Mutations in a minibinder against a Streptomyces VOC family protein

The target was a VOC family protein from Streptomyces.

Target sequence: MPILHTFARFAVDDFNRSVSAFESLTASSALRFPYGDWQTALVGDILLVWIPSAQKPSYTVQAVCAVDDLEEILRTTKNHGATCITGPKDAPLGRNFIAQHADGMIIEYVQLRHEFAALLADHTTAVPARD

Starting binder sequence: NLDKLFKVFLKIMDENGTSEEFKEFFKEYFEQFKKGELTEKELNKMLFLFFREFYKVLKGSDEKYKISFTDFLFFVYLLRRQLKKKAKKQ

A model of the two together, with the target as the first chain:
Amino acid sequence: MPILHTFARFAVDDFNRSVSAFESLTASSALRFPYGDWQTALVGDILLVWIPSAQKPSYTVQAVCAVDDLEEILRTTKNHGATCITGPKDAPLGRNFIAQHADGMIIEYVQLRHEFAALLADHTTAVPARD
Amino acid sequence: NLDKLFKVFLKIMDENGTSEEFKEFFKEYFEQFKKGELTEKELNKMLFLFFREFYKVLKGSDEKYKISFTDFLFFVYLLRRQLKKKAKKQ
């Protein structure tokens, strides 16, 4: 089943220094966005996150993947020795679960609602231009 | 597809009882984004200001709408992606 998009998620200690470093490495401008007391930025497909110590979870998600079919991903990850840490559960944008893979990697998988998933899967430039 | 995305954002705001004042703020930003004459740095700055206000609305004004970090991340990513596609067409 296709993974539509992947963010590499890095928990960082010096947020501003990390943002500057990844802007240089990717030759792109960071999109900073707030989320409560967190400091977060997208630099390309790199997601940088700083979380206050009092709010840090017991595990660190290392990647966030948008997927076409969450049930197929659930089946495939389980077949390869993953365990489900949370979910699957419903959310405003779709459904998600967090898996710990056999090698210890922790990944969040998200199936977006159809209207959002179509925006990710649309690789043709012809659709908006037919007007 | 930018218009489709903004309509979906507006629908979610309506479902969560967002004020008319914020919907007007959101439409104003939408018009600025549609102009398509911003550098990446300028666009990212406008997006930061927009999402700062959008988060406040989703978190602070209505306890019945909770947004996870992952949901918010995809709002941010989808808007930026659609704006980059629009810029490439020009």
């Amino acid at each position: 089943m296709p993974i539509l998009h992947t963010f590499a998620r890095f928990a960082v200690d010096d947020f501003n220094r990390s943002v500057s470093a990844f802007e240089s490495l990717t030759a792109s401008s960071a999109l900073r966005f707030p989320y409560g007391d967190w400091q977060t930025a997208l630099v390309g497909d790199i997601l940088l996150v700083w979380i206050p110590s009092a709010q840090k979870p017991s595990y660190t998600v290392q990647a966030v993947c948008a997927v076409d079919d969450l049930e197929e991903i659930l089946r495939t990850t389980k077949n390869h020795g993953a365990t489900c840490i949370t979910g699957p559960k419903d959310a405003p944008l779709g459904r998600n679960f967090i898996a710990q893979h056999a090698d210890g990697m922790i990944i969040e998988y998200v199936q977006l609602r159809h209207e959002f998933a179509a925006l990710l899967a649309d690789h043709t430039t012809a659709v908006p231009a037919r007007d | 597809n930018l218009d489709k995305l903004f309509k979906v954002f507006l629908k979610i705001m309506d479902e969560n009882g967002t004020s008319e004042e914020f919907k007007e703020f959101f439409k104003e930003y939408f018009e600025q984004f549609k102009k398509g004459e911003l550098t990446e740095k300028e666009l990212n700055k406008m997006l930061f200001l927009f999402f700062r206000e959008f988060y406040k609305v989703l978190k602070g004004s209505d306890e019945k709408y909770k947004i996870s970090f992952t949901d918010f991340l995809f709002f941010v990513y989808l808007l930026r992606r659609q704006l980059k596609k629009k810029a490439k067409k020009q």

All structures and binding outcomes here were computed, not measured.

Once p.Lys41Met and p.Leu78Gly were introduced, predicted binding remained about the same, so the starting design stayed the baseline. In the binder's third helix, Lys41 had only grazed target Ser29, and methionine found no lasting partner. In the fourth, Leu78 had rested against target Phe116 and Leu120, whereas glycine merely skimmed Leu119 and Leu120. New binder contacts elsewhere may have compensated.

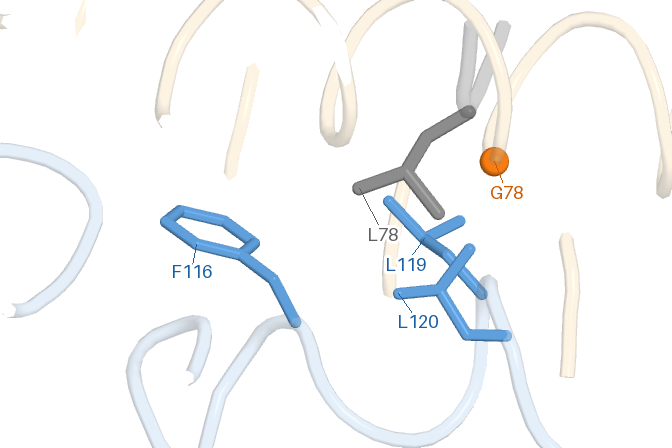
Close-up of p.Leu78Gly near target Phe116, Leu119 and Leu120, with the old side chain gray, the new one orange and target residues blue. Dashes in these pictures mark polar contacts in a single prediction; the text follows the consensus of the predictions, so the two can differ.

Between the baseline and the variant carrying p.Phe74Met and p.Val76Gln, the better predicted binder was the baseline. Phe74, in the fourth helix, had lain among target Phe7, Val64, Ala66, Val110 and Leu112; methionine retained only Phe7 and Leu112. Gln76 kept valine's contacts with target Leu31 and Phe33, suggesting that the cost lay in filling the hydrophobic pocket less completely.

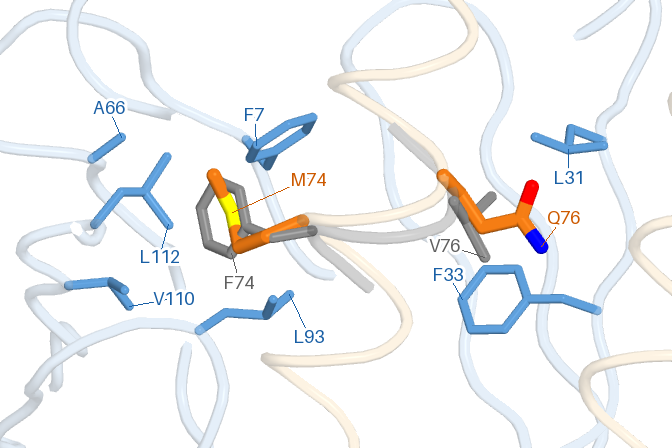
Close-up of p.Phe74Met and p.Val76Gln with target Phe7, Leu31, Phe33, Ala66, Val110 and Leu112.

For p.Phe72Met with p.Val76Ala, predicted binding was essentially unchanged, and neither mutation was kept. Position 72 exchanged target Tyr35 for Pro34 while holding Phe33, and the smaller Ala76 lost Leu31. This part of the fourth helix apparently tolerated smaller nonpolar side chains.

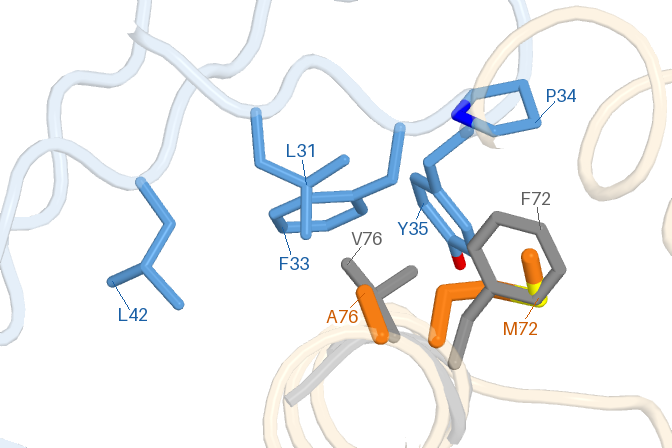
Close-up of p.Phe72Met and p.Val76Ala with target Leu31, Phe33, Pro34 and Tyr35.

Compared with the baseline, the binder carrying p.Asn44Met and p.Leu78Tyr showed a large loss of predicted affinity and could not be placed reliably. Asn44, in the third helix, had hydrogen-bonded to target Ser29 and Ala30, which methionine's side chain could not reproduce. Tyrosine may also have crowded Leu78's place beside target Phe116 and Leu120.

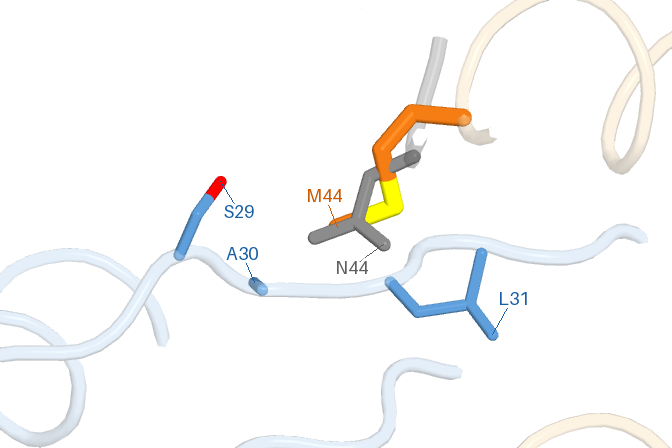
Close-up of p.Asn44Met near target Ser29, Ala30 and Leu31, with the variant laid onto the earlier pose.

With p.Arg52Lys and p.Tyr77Val, predicted engagement with the target faded, and the binder shifted. Lysine lost the contact that Arg52 had made from the third helix to target Pro34. Tyr77, in the fourth, had hydrogen-bonded to target His5 and touched Phe7, Leu42 and Leu120; valine, short and without a hydroxyl, reached only Phe7.

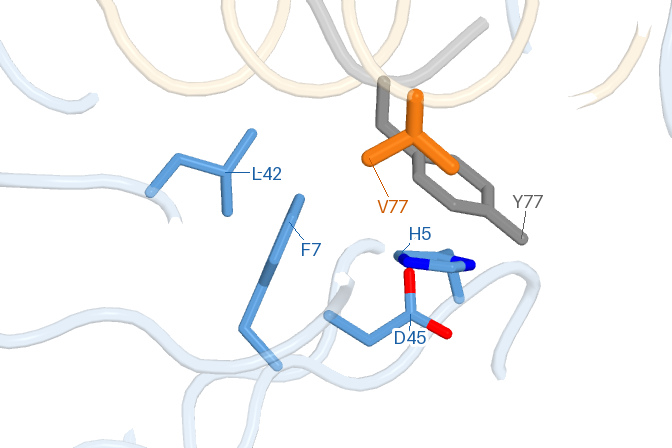
Close-up of p.Tyr77Val near target His5, Phe7 and Leu42, with the old binder laid onto the new pose.

Applying p.Leu47Trp and p.Leu78Gln yielded a far looser predicted binder, with no dependable placement. Binder Leu47 had leaned on target Leu31, where tryptophan may have been too bulky, and Gln78 brought a polar amide to a hydrophobic patch. Since glycine had been tolerated at 78, an ill-suited side chain there might cost more than a missing one.

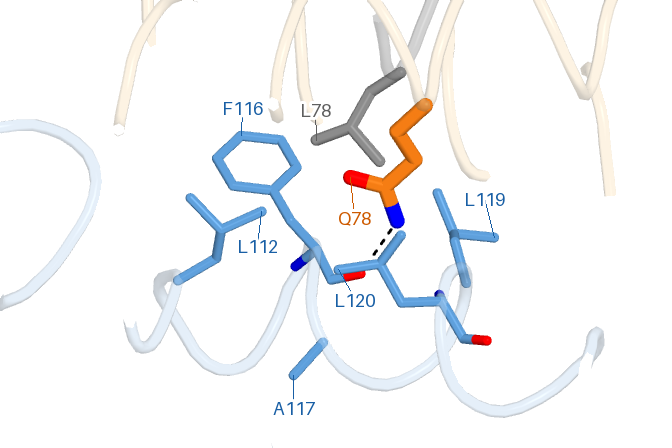
Close-up of p.Leu78Gln with target Leu112, Phe116, Leu119 and Leu120.

Once p.Leu5Met and p.Asn44Gln were introduced, the predicted interaction weakened. Met5, in the first helix, preserved leucine's contacts with target Phe116 and Leu119. Gln44 still touched target Leu31 but lost the hydrogen bonds to Ser29 and Ala30, perhaps because its extra methylene misplaced the amide.

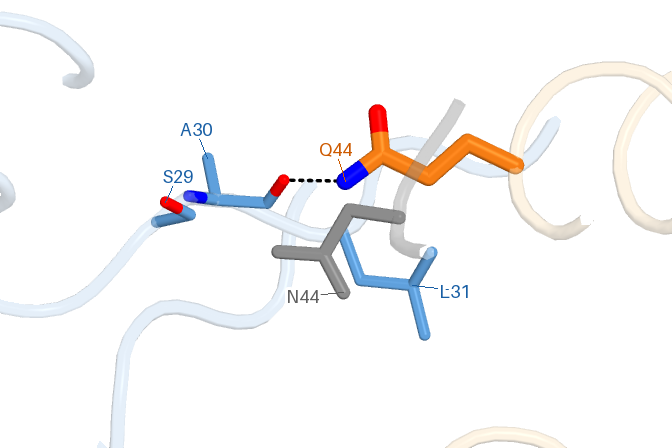
Close-up of p.Asn44Gln with target Ser29, Ala30 and Leu31.

Of the baseline and the variant with p.Glu40Leu and p.Asn44Ile, the baseline was predicted to bind better. Position 40, in the third helix, moved from target Ser29 to Leu31, while Ile44 met Leu31 and Pro34 without hydrogen bonding. Nonpolar contact apparently did not repay what was lost, which included binder Leu47's contact with target Leu31.

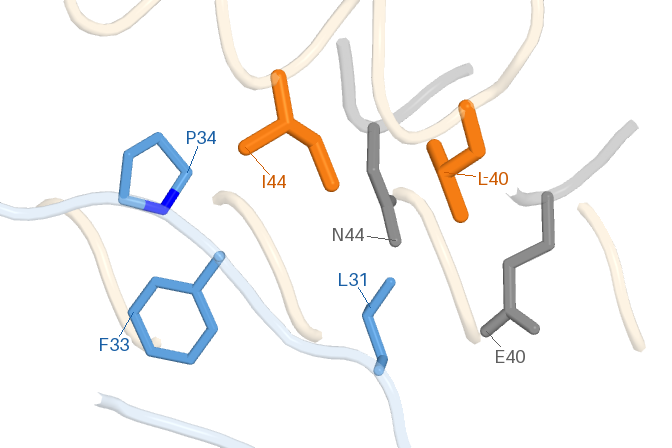
Close-up of p.Glu40Leu and p.Asn44Ile with target Leu31, Phe33 and Pro34, with the old binder laid onto the new pose.

For p.Arg52His with p.Lys66Gln, predicted binding deteriorated. His52 still lay against target Pro34, and loop position 66 only brushed the target around Pro92, as before. Binder Asn44 lost its hydrogen bond to the backbone of target Ser29, but that had happened harmlessly in the first variant, so the contacts offered little explanation.

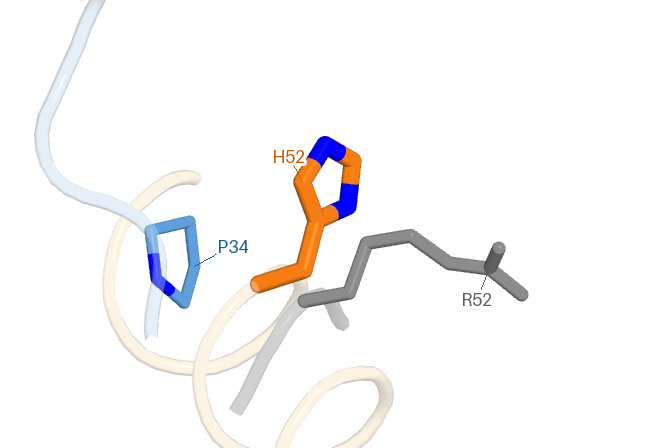
Close-up of p.Arg52His with target Pro34.

Relative to the baseline, the binder carrying p.Phe48Met and p.Leu73Arg suffered a large drop in predicted affinity, and its position became uncertain. Phe48, in the third helix, had covered target Arg32, Phe33 and Pro34. Leu73, in the fourth, had nestled among target Phe7, Phe33, Leu42 and Leu47. Burying a charge there was a plausible cause, although losing the Phe48 ring could have contributed.

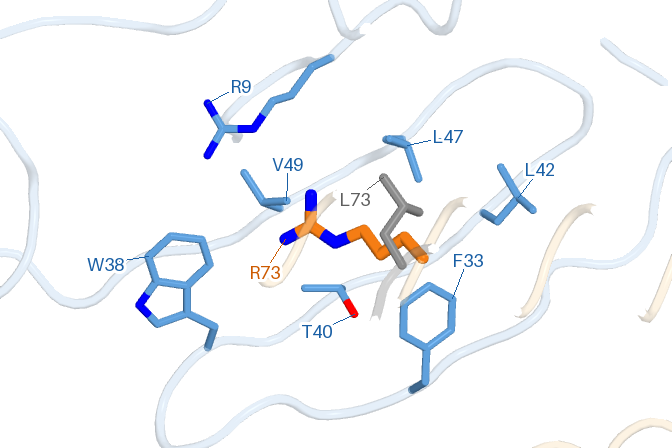
Close-up of p.Leu73Arg with target Arg9, Phe33, Leu42 and Leu47.

With p.Leu5Met and p.Phe69Leu, predicted engagement declined. Met5 again matched leucine's contacts. In the fourth helix, Leu69 kept phenylalanine's contacts with target Phe33, Tyr35, Trp38, Thr40 and Leu47, and its backbone hydrogen bond to Tyr35, but fell short of Val49. This aromatic-rich pocket seemed to prefer a full ring, although binder Asn44 also lost hydrogen bonds.

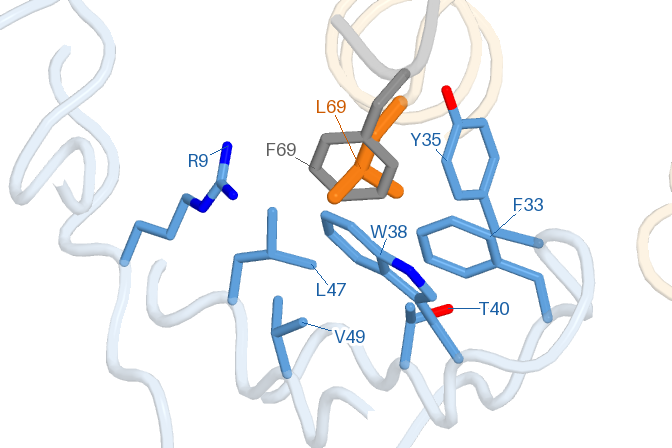
Close-up of p.Phe69Leu with target Phe33, Tyr35, Trp38, Thr40, Leu47 and Val49.

Applying p.Phe48Gln and p.Arg52Tyr gave a looser predicted binder in a shifted pose. Gln48 touched target Leu31 in place of the stretch from Arg32 to Pro34, and Tyr52 had no persistent partner. Both positions thus let go of target Pro34, probably loosening the third helix's hold on that loop.

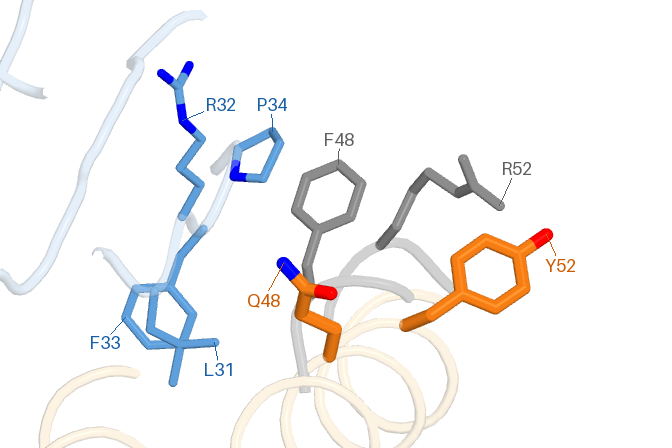
Close-up of p.Phe48Gln and p.Arg52Tyr with target Leu31, Arg32, Phe33 and Pro34.

Once p.Asn16Leu and p.Val76Gln were introduced, the predicted interaction strengthened, and this variant became the baseline. The pose shifted, and Gln76 gave up target Leu31, kept Phe33 and hydrogen-bonded to the backbone of Pro34, which valine's side chain could not do. Neither residue at position 16, in the first helix, held a steady contact. Gln76 had lacked this bond in the weaker variant with Met74, so its value probably depended on context.

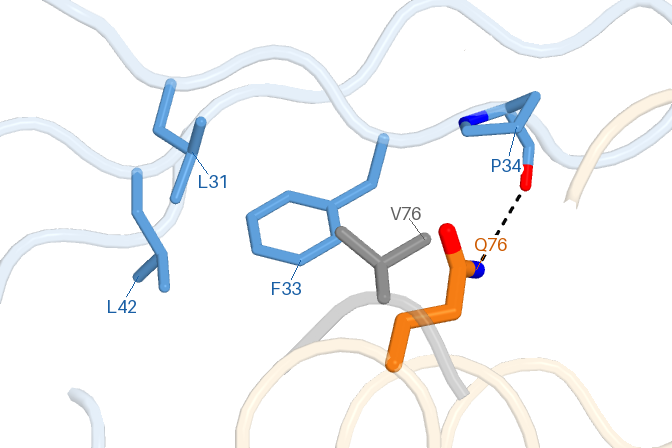
Close-up of p.Val76Gln with target Leu31, Phe33 and Pro34.

Between the new baseline and the variant with p.Leu79Asn and p.Arg81His, predicted binding favored the baseline by far; the variant had no trustworthy placement. In the fourth helix, Leu79 had touched target Leu120, while Arg81 had only grazed His5. Asparagine, polar and poorly suited to helices, may have disturbed both that contact and the helix.

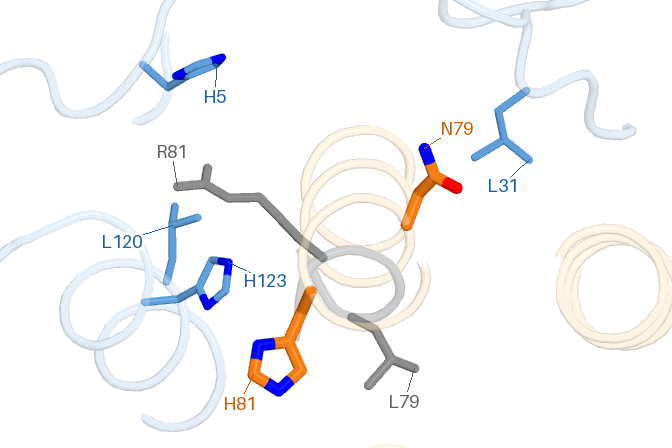
Close-up of p.Leu79Asn and p.Arg81His with target His5, Leu31, Leu120 and His123.

For p.Lys66Arg with p.Tyr77Asn, predicted binding deteriorated sharply, leaving the pose unresolved. Lys66 had only skirted target Ala91 and Pro92, and arginine preserved its charge. Tyr77 had spanned target His5, Phe7, Phe33 and Leu42, making its replacement the likelier cause: asparagine, like valine earlier, lacked the ring's reach.

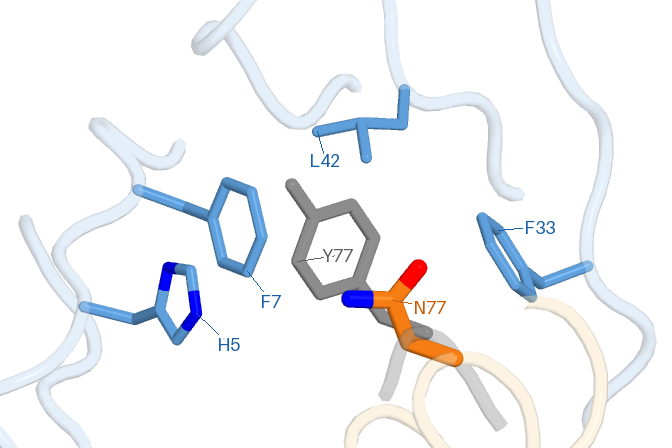
Close-up of p.Tyr77Asn with target His5, Phe7, Phe33 and Leu42.

Compared with the baseline, the binder carrying p.Leu73Phe and p.Ala87Glu gained predicted affinity, and both mutations were carried forward. In this pose Leu73 had touched target Phe33 and Leu47; phenylalanine kept both and also reached Phe7. Position 87, farther along the helix, stayed clear of the target. Fuller hydrophobic packing was a reasonable explanation, consistent with the earlier loss when Arg73 was present.

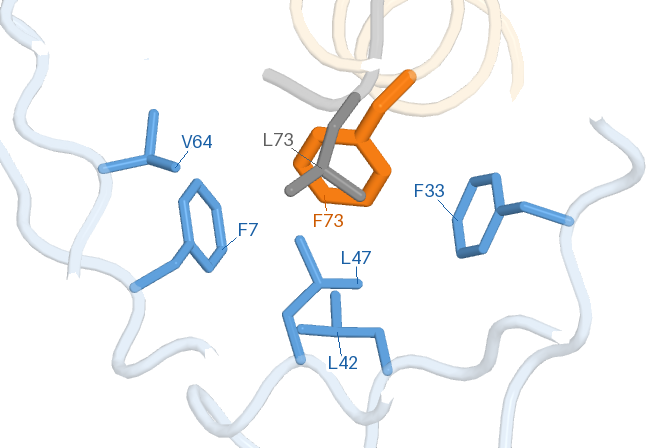
Close-up of p.Leu73Phe with target Phe7, Phe33, Leu42 and Leu47.

With p.Asn44Val and p.Gln76Tyr, predicted engagement faded. Asn44, by now without its hydrogen bonds, had touched target Leu31, whereas valine met Pro34. Tyr76 covered target Leu31, Phe33 and Pro34 but lost glutamine's hydrogen bond to the Pro34 backbone, and binder Phe48 slipped off target Arg32 and Phe33. The added bulk apparently did not offset these losses.

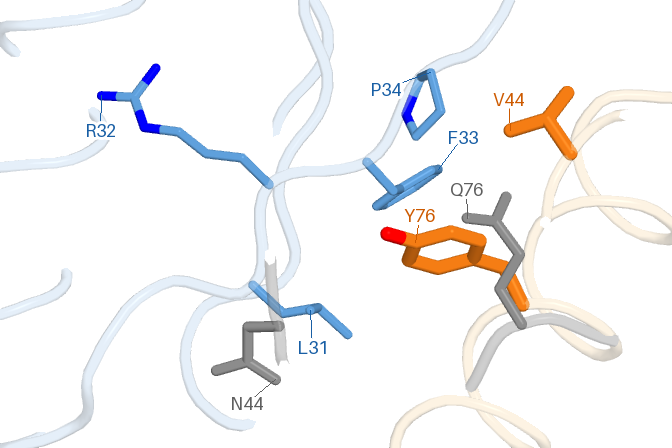
Close-up of p.Asn44Val and p.Gln76Tyr with target Leu31, Arg32, Phe33 and Pro34.

Applying p.Gln82Ile and p.Lys84Gln yielded a tighter predicted binder, which became the baseline. Late in the fourth helix, Ile82 touched target Leu119 as glutamine had, but offered it a wholly nonpolar surface, which may have helped. Position 84 remained out of contact. Elsewhere, binder Ile12 and Asp71 reached target Pro92, so the gain could not be assigned to one change.

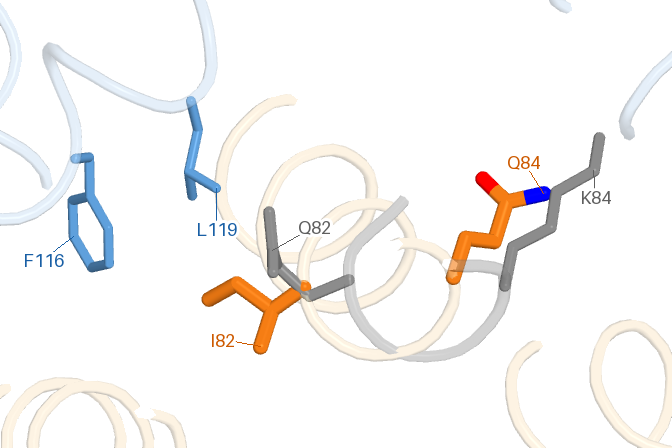
Close-up of p.Gln82Ile and p.Lys84Gln with target Phe116 and Leu119.

Once p.Phe48Tyr and p.Leu83Trp were introduced, predicted binding stayed about level, and the baseline was retained. Tyr48 covered target Arg32, Phe33 and Pro34 just as phenylalanine had, suggesting that the ring mattered and the hydroxyl added little. Neither residue at binder position 83 engaged the target consistently.

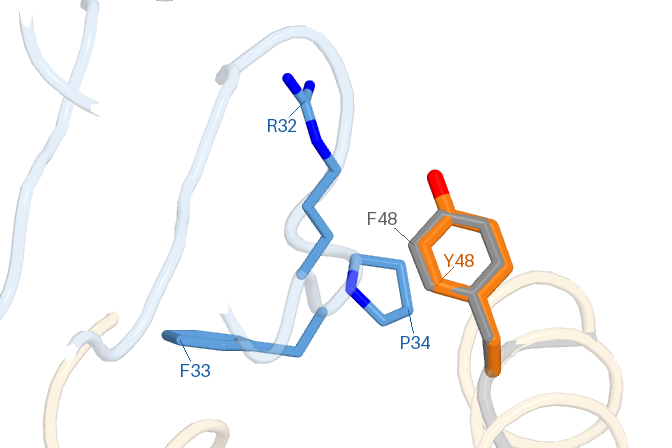
Close-up of p.Phe48Tyr with target Arg32, Phe33 and Pro34.

The best design overall carried p.Asn16Leu, p.Leu73Phe, p.Val76Gln, p.Gln82Ile, p.Lys84Gln and p.Ala87Glu. It was predicted to bind far better than the starting design, with a confidently modelled interface.

Final binder sequence: NLDKLFKVFLKIMDELGTSEEFKEFFKEYFEQFKKGELTEKELNKMLFLFFREFYKVLKGSDEKYKISFTDFFFFQYLLRRILQKKEKKQ

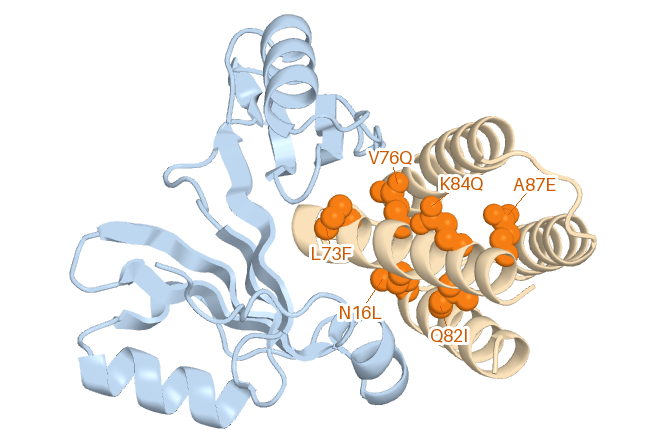
The whole final complex, with the target pale blue, the binder pale orange and side chains that differ from the start as orange spheres.

The predictions favored a fourth helix that laid aromatic rings into the target's hydrophobic strand surface: binder Phe69 against target Tyr35, Trp38, Leu47 and Val49; Phe73 against Phe7, Phe33, Leu42 and Leu47; Phe74 against Phe7, Val64, Val110 and Leu112; and Tyr77 against Phe7 and Leu42. The target loop from Leu31 to Gly36 suited a ring at binder position 48, asparagine at 44, arginine at 52 and a glutamine at 76 able to hydrogen-bond to the backbone. Target Phe116 and Leu119 suited nonpolar partners such as binder Leu78 and Ile82, while binder Leu16 ended up against target Pro92.

Because mutations came in pairs, these preferences remained inferences. The predictions argued against smaller side chains at binder positions 69, 74 and 77, a buried charge at 73, polar replacements at 78 and 79, extra bulk at 47 and 78, and any of the tested substitutes for Asn44 or Arg52.